Designing a minibinder for dihydrofolate reductase

The target is a bacterial dihydrofolate reductase: MSVVLIAALGRNRVIGRDNDLPWRIREDLAHFKQLTLGHTLVMGRKTYDSIGRPLPGRRTVVITRQTEWSTPGVEVAHSLDDALKLADGNDVFVAGGGEIYRLALPSADRLELTEVDQSPAGDVTFPELDPTAWTETAREPHDGFSFVSYVRA

The starting binder is: MRERMKKAFEKVVASDPEYFAGFSDEKLEEILEEFYEAHSHLEGKKVSQRKLEDAAFIFLYLNY

Modelled complex:
Amino acid sequence: MSVVLIAALGRNRVIGRDNDLPWRIREDLAHFKQLTLGHTLVMGRKTYDSIGRPLPGRRTVVITRQTEWSTPGVEVAHSLDDALKLADGNDVFVAGGGEIYRLALPSADRLELTEVDQSPAGDVTFPELDPTAWTETAREPHDGFSFVSYVRA
Amino acid sequence: MRERMKKAFEKVVASDPEYFAGFSDEKLEEILEEFYEAHSHLEGKKVSQRKLEDAAFIFLYLNY
Repeated sequence: MSVVLIAALGRNRVIGRDNDLPWRIREDLAHFKQLTLGHTLVMGRKTYDSIGRPLPGRRTVVITRQTEWSTPGVEVAHSLDDALKLADGNDVFVAGGGEIYRLALPSADRLELTEVDQSPAGDVTFPELDPTAWTETAREPHDGFSFVSYVRA
Repeated sequence: MRERMKKAFEKVVASDPEYFAGFSDEKLEEILEEFYEAHSHLEGKKVSQRKLEDAAFIFLYLNY
């Protein structure tokens, strides 16, 4: 089982504002879909609410403190460890938000990041990475952003 | 709420006519109904039009 963090972040590590997207990059959402199809997605409830439904072709696990929360097509976990156990040895993509990324980073084997060439205002950030712990293995530049892959060193 | 969601949806579709050119009117109507369903919990809530547009953007490009 690989644990992969998938995120888009600005130069200032901003990944979001509670209620607004900091950018609208169609290619990023398409990239997310391409990488995650056929795999397990793990996310927090606020991230799930912004998507609105379980994404087709992916197994969706939501981490929440709410003991009574459920919705059709979604598996519920109350901790990261339980979410990873539900994946049952399959690869896992962790899709946010900021708190969930921080919880998952110690367990992560790979990062699939969209590095956006912007520094927007925002109150939610991706955790700071130790540059000695992560090795860049691929970079695909685009106009205003790059898709970048990292593995744990 | 549905009329505001429809307006947001249509704005996103109109912003990228080449991407959505391959979708029939019938398919777009089906997707719009899915969008309503996915965000039905917003009914009666105070939500900006910008947030509805962000939601439509996410929905359209993550699902289709």

Every structure and binding effect described here is computed rather than measured.

1. Do H39->M, in the binder's third helix, and E53->Y and D54->E, in its fourth, together hurt or help binding? They are predicted to hurt, so the starting design remains the incumbent, the best so far. Binder E53 and D54 both form salt bridges with target R24. Tyrosine merely rests against that arginine, and the longer E54 loses its bridge while staying near the like-charged target D20. M39, like the histidine, only grazes the target. Lost charge pairing is a plausible cause, though no mutation is isolated.

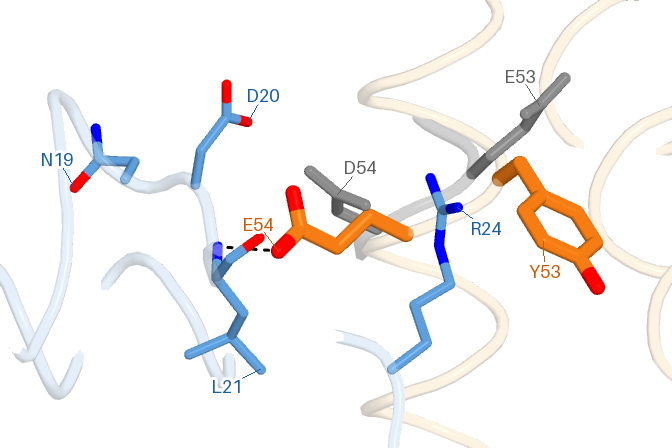
Binder D54->E and E53->Y beside target N19, D20, L21 and R24, with old side chains in gray, new ones in orange and target residues in blue. Only one of the repeated predictions is pictured each time, with dashes for its possible hydrogen bonds; a bond that most other predictions lack is treated as absent in the text.

2. What do R50->D and I58->F, in the fourth helix, and Y64->Q, at the tail, do to affinity? They lower it in the prediction. Binder R50 hydrogen-bonds to the backbone of target L21; aspartate gives that up and brings negative charge near target D20. The bulkier F58 keeps target L21 but trades I51 for L29. Q64 gains a backbone hydrogen bond to target K33, which evidently does not compensate.

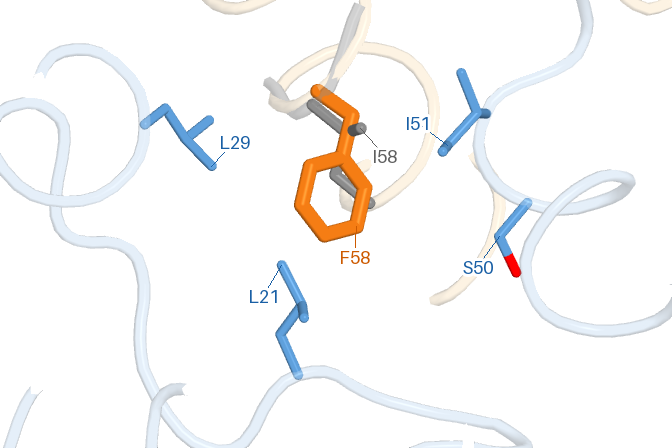
Binder I58->F with target L21, L29, S50 and I51.

3. With Y61->Q, in the fourth helix, does the binder become more or less sticky? Less sticky, the model says. Glutamine lies against target R26 and L29 as tyrosine does, and even adds a backbone hydrogen bond to target K33, but binder F57 loses touch with target I25. A flat ring may cover this surface better than a flexible polar chain.

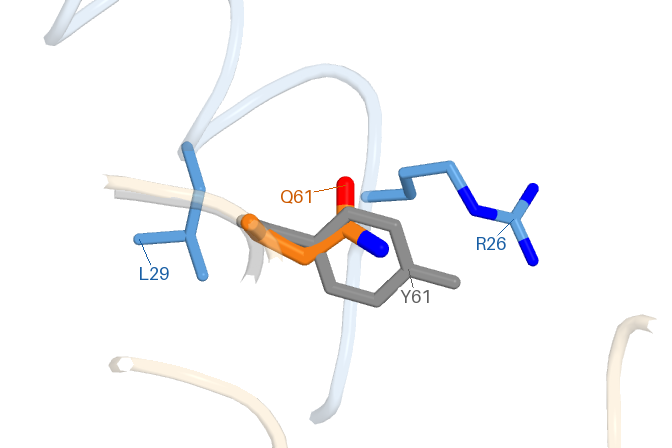
Binder Y61->Q with target R26 and L29.

4. How would you characterise Y19->R, in the second helix? It is neutral: predicted binding is about the same, and the incumbent stays. The tyrosine leans on target R26, whereas arginine finds no lasting partner, so that contact seems dispensable. The hydrogen bond from binder K51 to target N19 also disappears without evident cost.

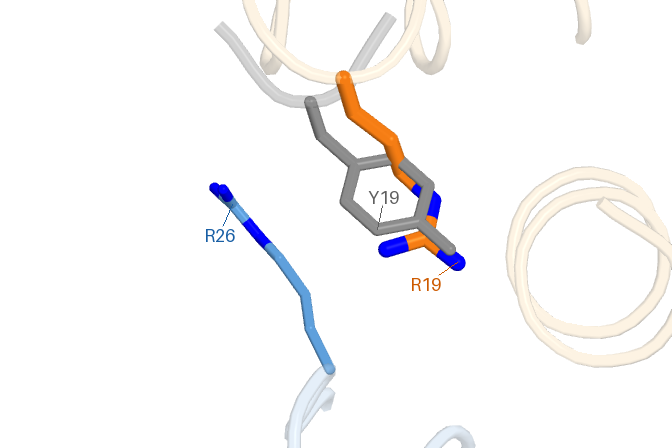
Binder Y19->R with target R26.

5. How does Y64->Q rate on its own? Most likely neutral in the model, so it is not kept. The terminal tyrosine only brushes target K33 and R53, and glutamine brushes K33 and P56 just as lightly. This suggests that the loss in mutant 2 comes from its other mutations.

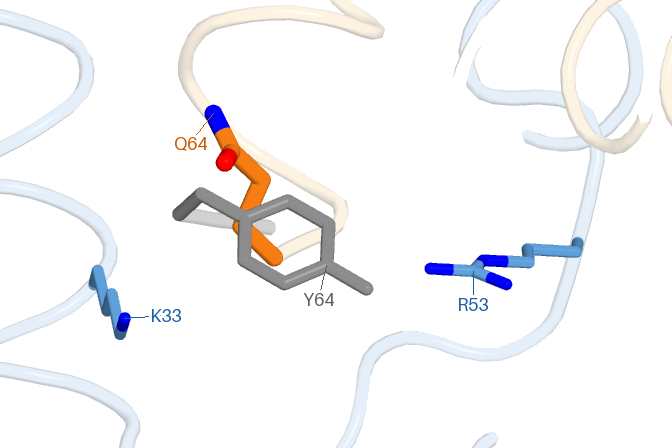
Binder Y64->Q with target K33 and R53.

6. Does D54->W hurt or help? It hurts predicted binding. Tryptophan lies against target L21 and R24, but lacks the aspartate's hydrogen bond to the L21 backbone and its salt bridge to R24. Binder E53 loses its bridge to R24 too, while binder R50 swaps its hydrogen bond for a bridge to target D20. Bulk seems a poor substitute for a small acid against this loop.

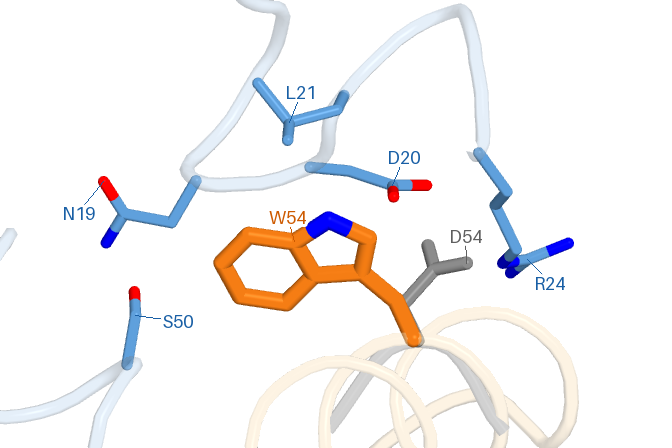
Binder D54->W with target N19, D20, L21, R24 and S50.

7. What happens to affinity with D16->A, in a binder loop, and L62->S, in the fourth helix? Computed affinity falls. Alanine cannot keep the aspartate's salt bridge to target R26. Binder L62 nestles against a hydrophobic patch of target L29, F32 and L55, which the small, polar serine hardly reaches. Either loss could explain the result.

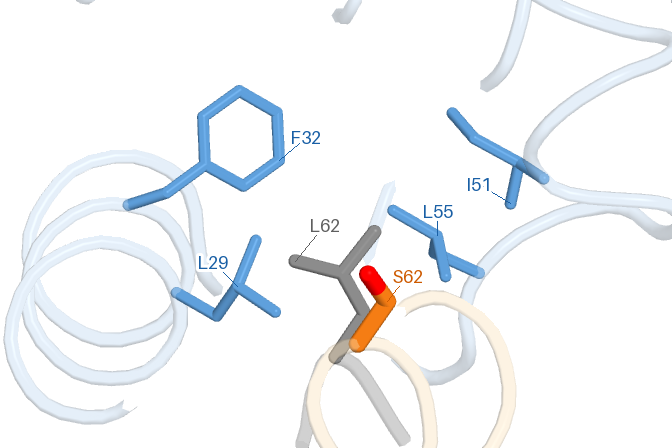
Binder L62->S with target L29, F32, I51 and L55.

8. With D54->S, F59->H and L62->F, all in the fourth helix, is the binder more or less sticky? It is expected to be less sticky. S54 hydrogen-bonds to target D20 and R24, but forfeits the salt bridge and the hold on target L21. H59 scarcely meets target R53, on which the phenylalanine rests. F62 covers the hydrophobic patch and reaches target I51 as well. The blame cannot be divided from this mutant alone.

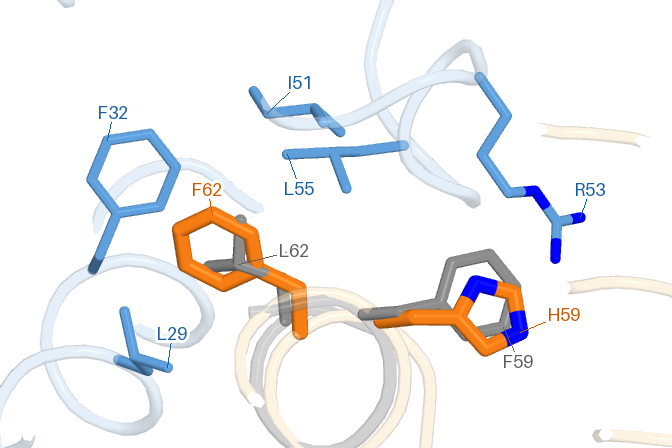
Binder L62->F and F59->H with target L29, F32, I51, R53 and L55.

9. What is the effect of R50->E with Y61->L? Strongly unfavourable: predicted binding suffers badly. The mutant cannot be placed reliably on the target, so its contacts cannot explain why. It removes both the arginine that bonds to target L21 and the ring on target R26 and L29. As in mutant 2, an acid at binder position 50 might be repelled by target D20.

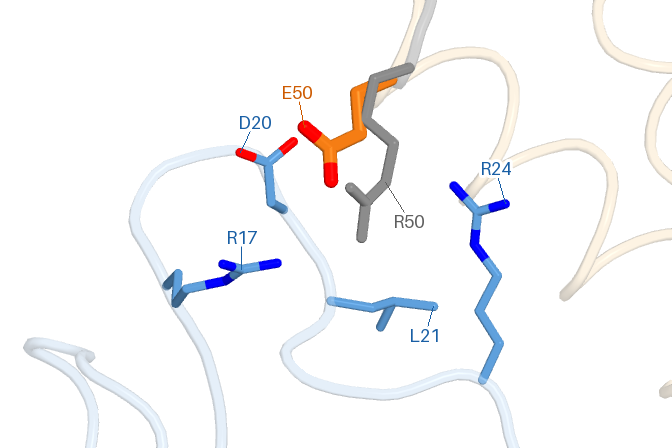
Binder R50->E with target R17, D20, L21 and R24.

10. How do you rate H41->F, in the third helix, with E53->Q? Harmful, by the prediction. F41 settles against target D49, which histidine only skims, but offers it no complementary charge. Q53 has glutamate's shape without its charge, and the salt bridge to target R24 fades to a faint touch. Together with mutant 1, this hints that the acid matters.

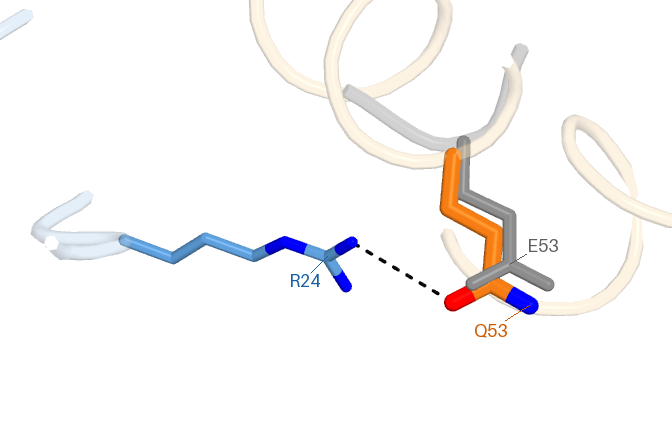
Binder E53->Q with target R24.

11. Does N63->E, in the binder's tail, hurt or help? It helps predicted binding, and this mutant becomes the incumbent. Asparagine hydrogen-bonds to target R53. Glutamate instead forms salt bridges with target K33 and R58, adds a backbone hydrogen bond to K33, and lies against target K33, L55 and P56. Its charge and extra reach appear well suited to this basic rim of the hydrophobic patch.

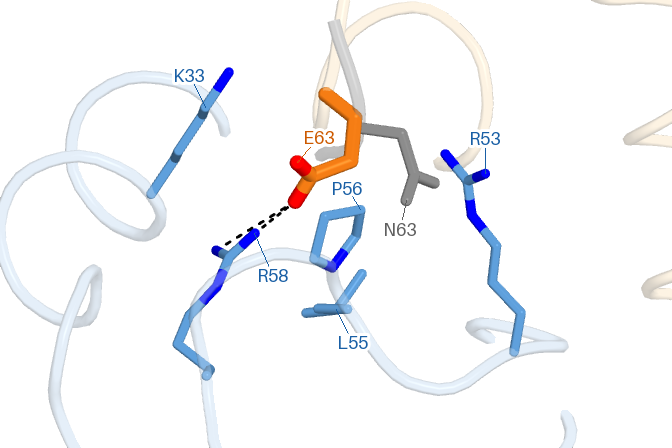
Binder N63->E with target K33, R53, L55, P56 and R58.

12. What does L62->F alone do to the new incumbent's affinity? It lowers it sharply in the model. Leucine and phenylalanine both touch target L29, F32, I51 and L55, so the contacts do not explain the drop. Perhaps the rigid ring is too large to sit comfortably, which could also contribute to the result of mutant 8.

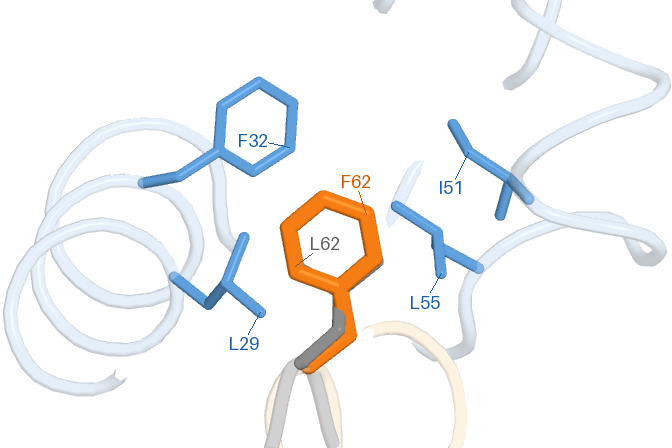
Binder L62->F with target L29, F32, I51 and L55.

13. With A55->L and L62->I, both in the fourth helix, does the binder become more or less sticky? It is predicted to be stickier, and both mutations are carried forward. Binder A55 has no regular partner, but leucine reaches target S50. I62 keeps the same hydrophobic neighbours as leucine, at the same size. Binder I58 also gains contact with target S50 and I51, and binder R50 with target D20. Closer packing may account for the gain, though neither mutation can be credited alone.

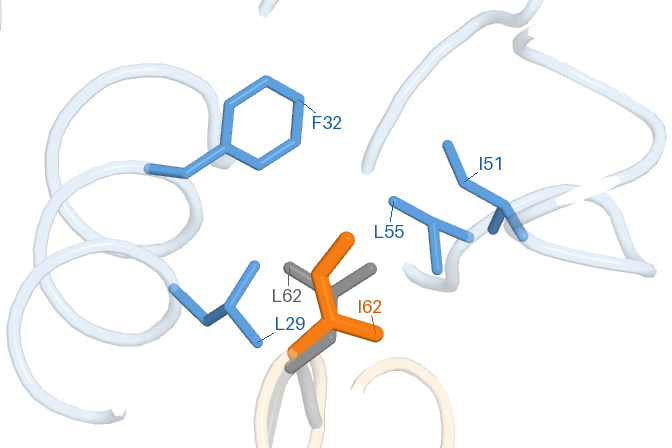
Binder L62->I with target L29, F32, I51 and L55.

14. How would you characterise I58->G? Very unfavourable: modelled binding drops steeply. The isoleucine fits against target L21, S50 and I51, whereas glycine only just meets target L29. Binder I62 also loses target I51. Removing the side chain probably leaves a hollow in the interface, and glycine may loosen the helix too.

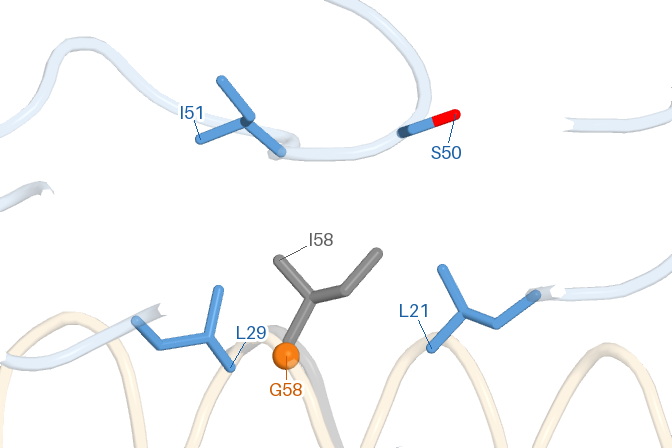
Binder I58->G with target L21, L29, S50 and I51.

15. How does F57->D, in the fourth helix, rate when paired with Y64->Q? Very harmful, the prediction suggests, and no dependable bound structure emerges. In the incumbent, binder F57 spreads across target R24, I25, R26 and L29. Since Y64->Q alone makes little difference in mutant 5, losing that ring is the likely cause. Even between arginines, an acid apparently cannot replace a broad nonpolar face.

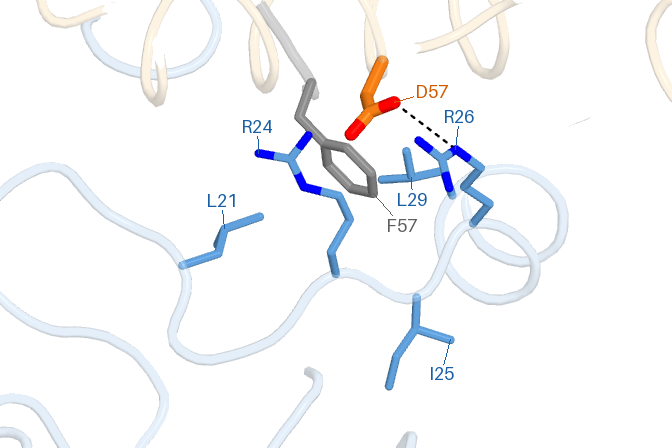
Binder F57->D with target L21, R24, I25, R26 and L29.

16. Do H39->F, H41->K and Y61->H together hurt or help? They help in the model, and all three enter the incumbent. F39 lies on target S50, I51 and G52, which histidine only grazes. K41 forms a salt bridge with target D49, where the incumbent's H41 has no stable contact. H61 keeps a ring on target R26 and L29. Binder I58 loses target S50 and I51, but the new contacts from the third helix may outweigh that; individual shares are unknown.

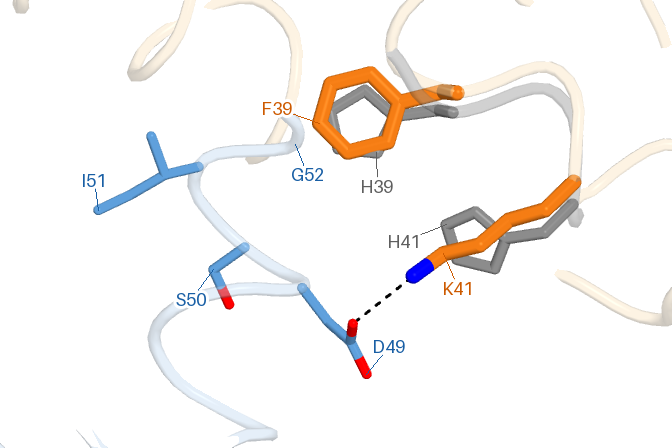
Binder H39->F and H41->K with target D49, S50, I51 and G52.

17. What does H61->K do to affinity? It greatly lowers the predicted affinity, and the mutant is dropped. Lysine stays against target R26 but loses L29, and the bridge from binder K41 to target D49 also goes. A positive charge beside arginine is probably unwelcome. The results with glutamine and, less cleanly, leucine also fit a preference for a ring here.

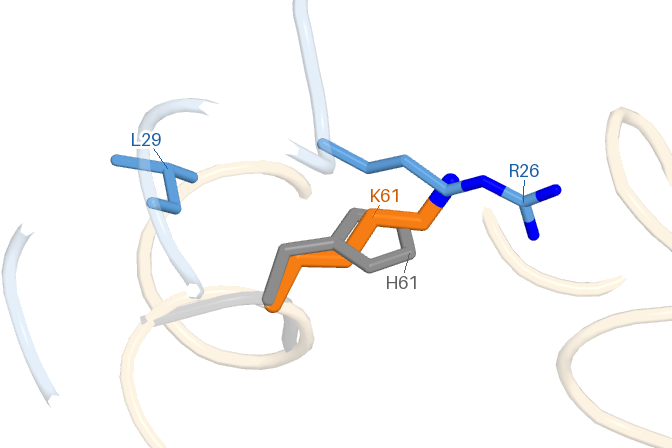
Binder H61->K with target R26 and L29.

The best design is mutant 16, which carries H39->F, H41->K, A55->L, Y61->H, L62->I and N63->E. It is predicted to bind far better than the start, with a confidently modelled interface.

Its sequence is: MRERMKKAFEKVVASDPEYFAGFSDEKLEEILEEFYEAFSKLEGKKVSQRKLEDLAFIFLHIEY

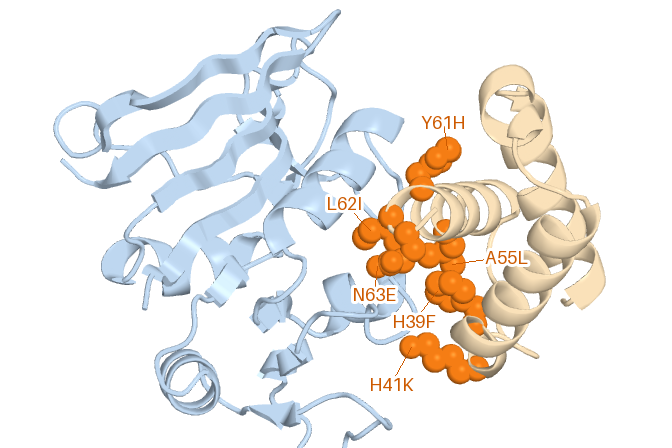
The whole final complex, with the target in pale blue, the binder in pale orange and side chains that differ from the start as orange spheres.

What does this target want from a binder? The predictions favour a nonpolar core on the fourth helix: a broad ring at binder position 57 across target R24 to L29, isoleucine at 58 against target L21, and leucine or isoleucine at 62 on target L29, F32, I51 and L55. At 61 they favour tyrosine or histidine over target R26 and L29.

Around that core, they favour matched charges: binder E53 and D54 for target R24, and above all binder E63, whose benefit is seen in isolation, for target K33 and R58. Binder F39 and L55 near target S50, and binder K41 opposite target D49, are favoured too, though only as parts of combined mutants. Binder positions 19 and 64 appear tolerant of the changes tried.

The predictions argue against glycine at binder position 58, phenylalanine at 62, tryptophan at 54, and lysine or glutamine at 61. From combined mutants, they also caution against an acid at 50 or 57, serine at 62, and removing the charge at 53.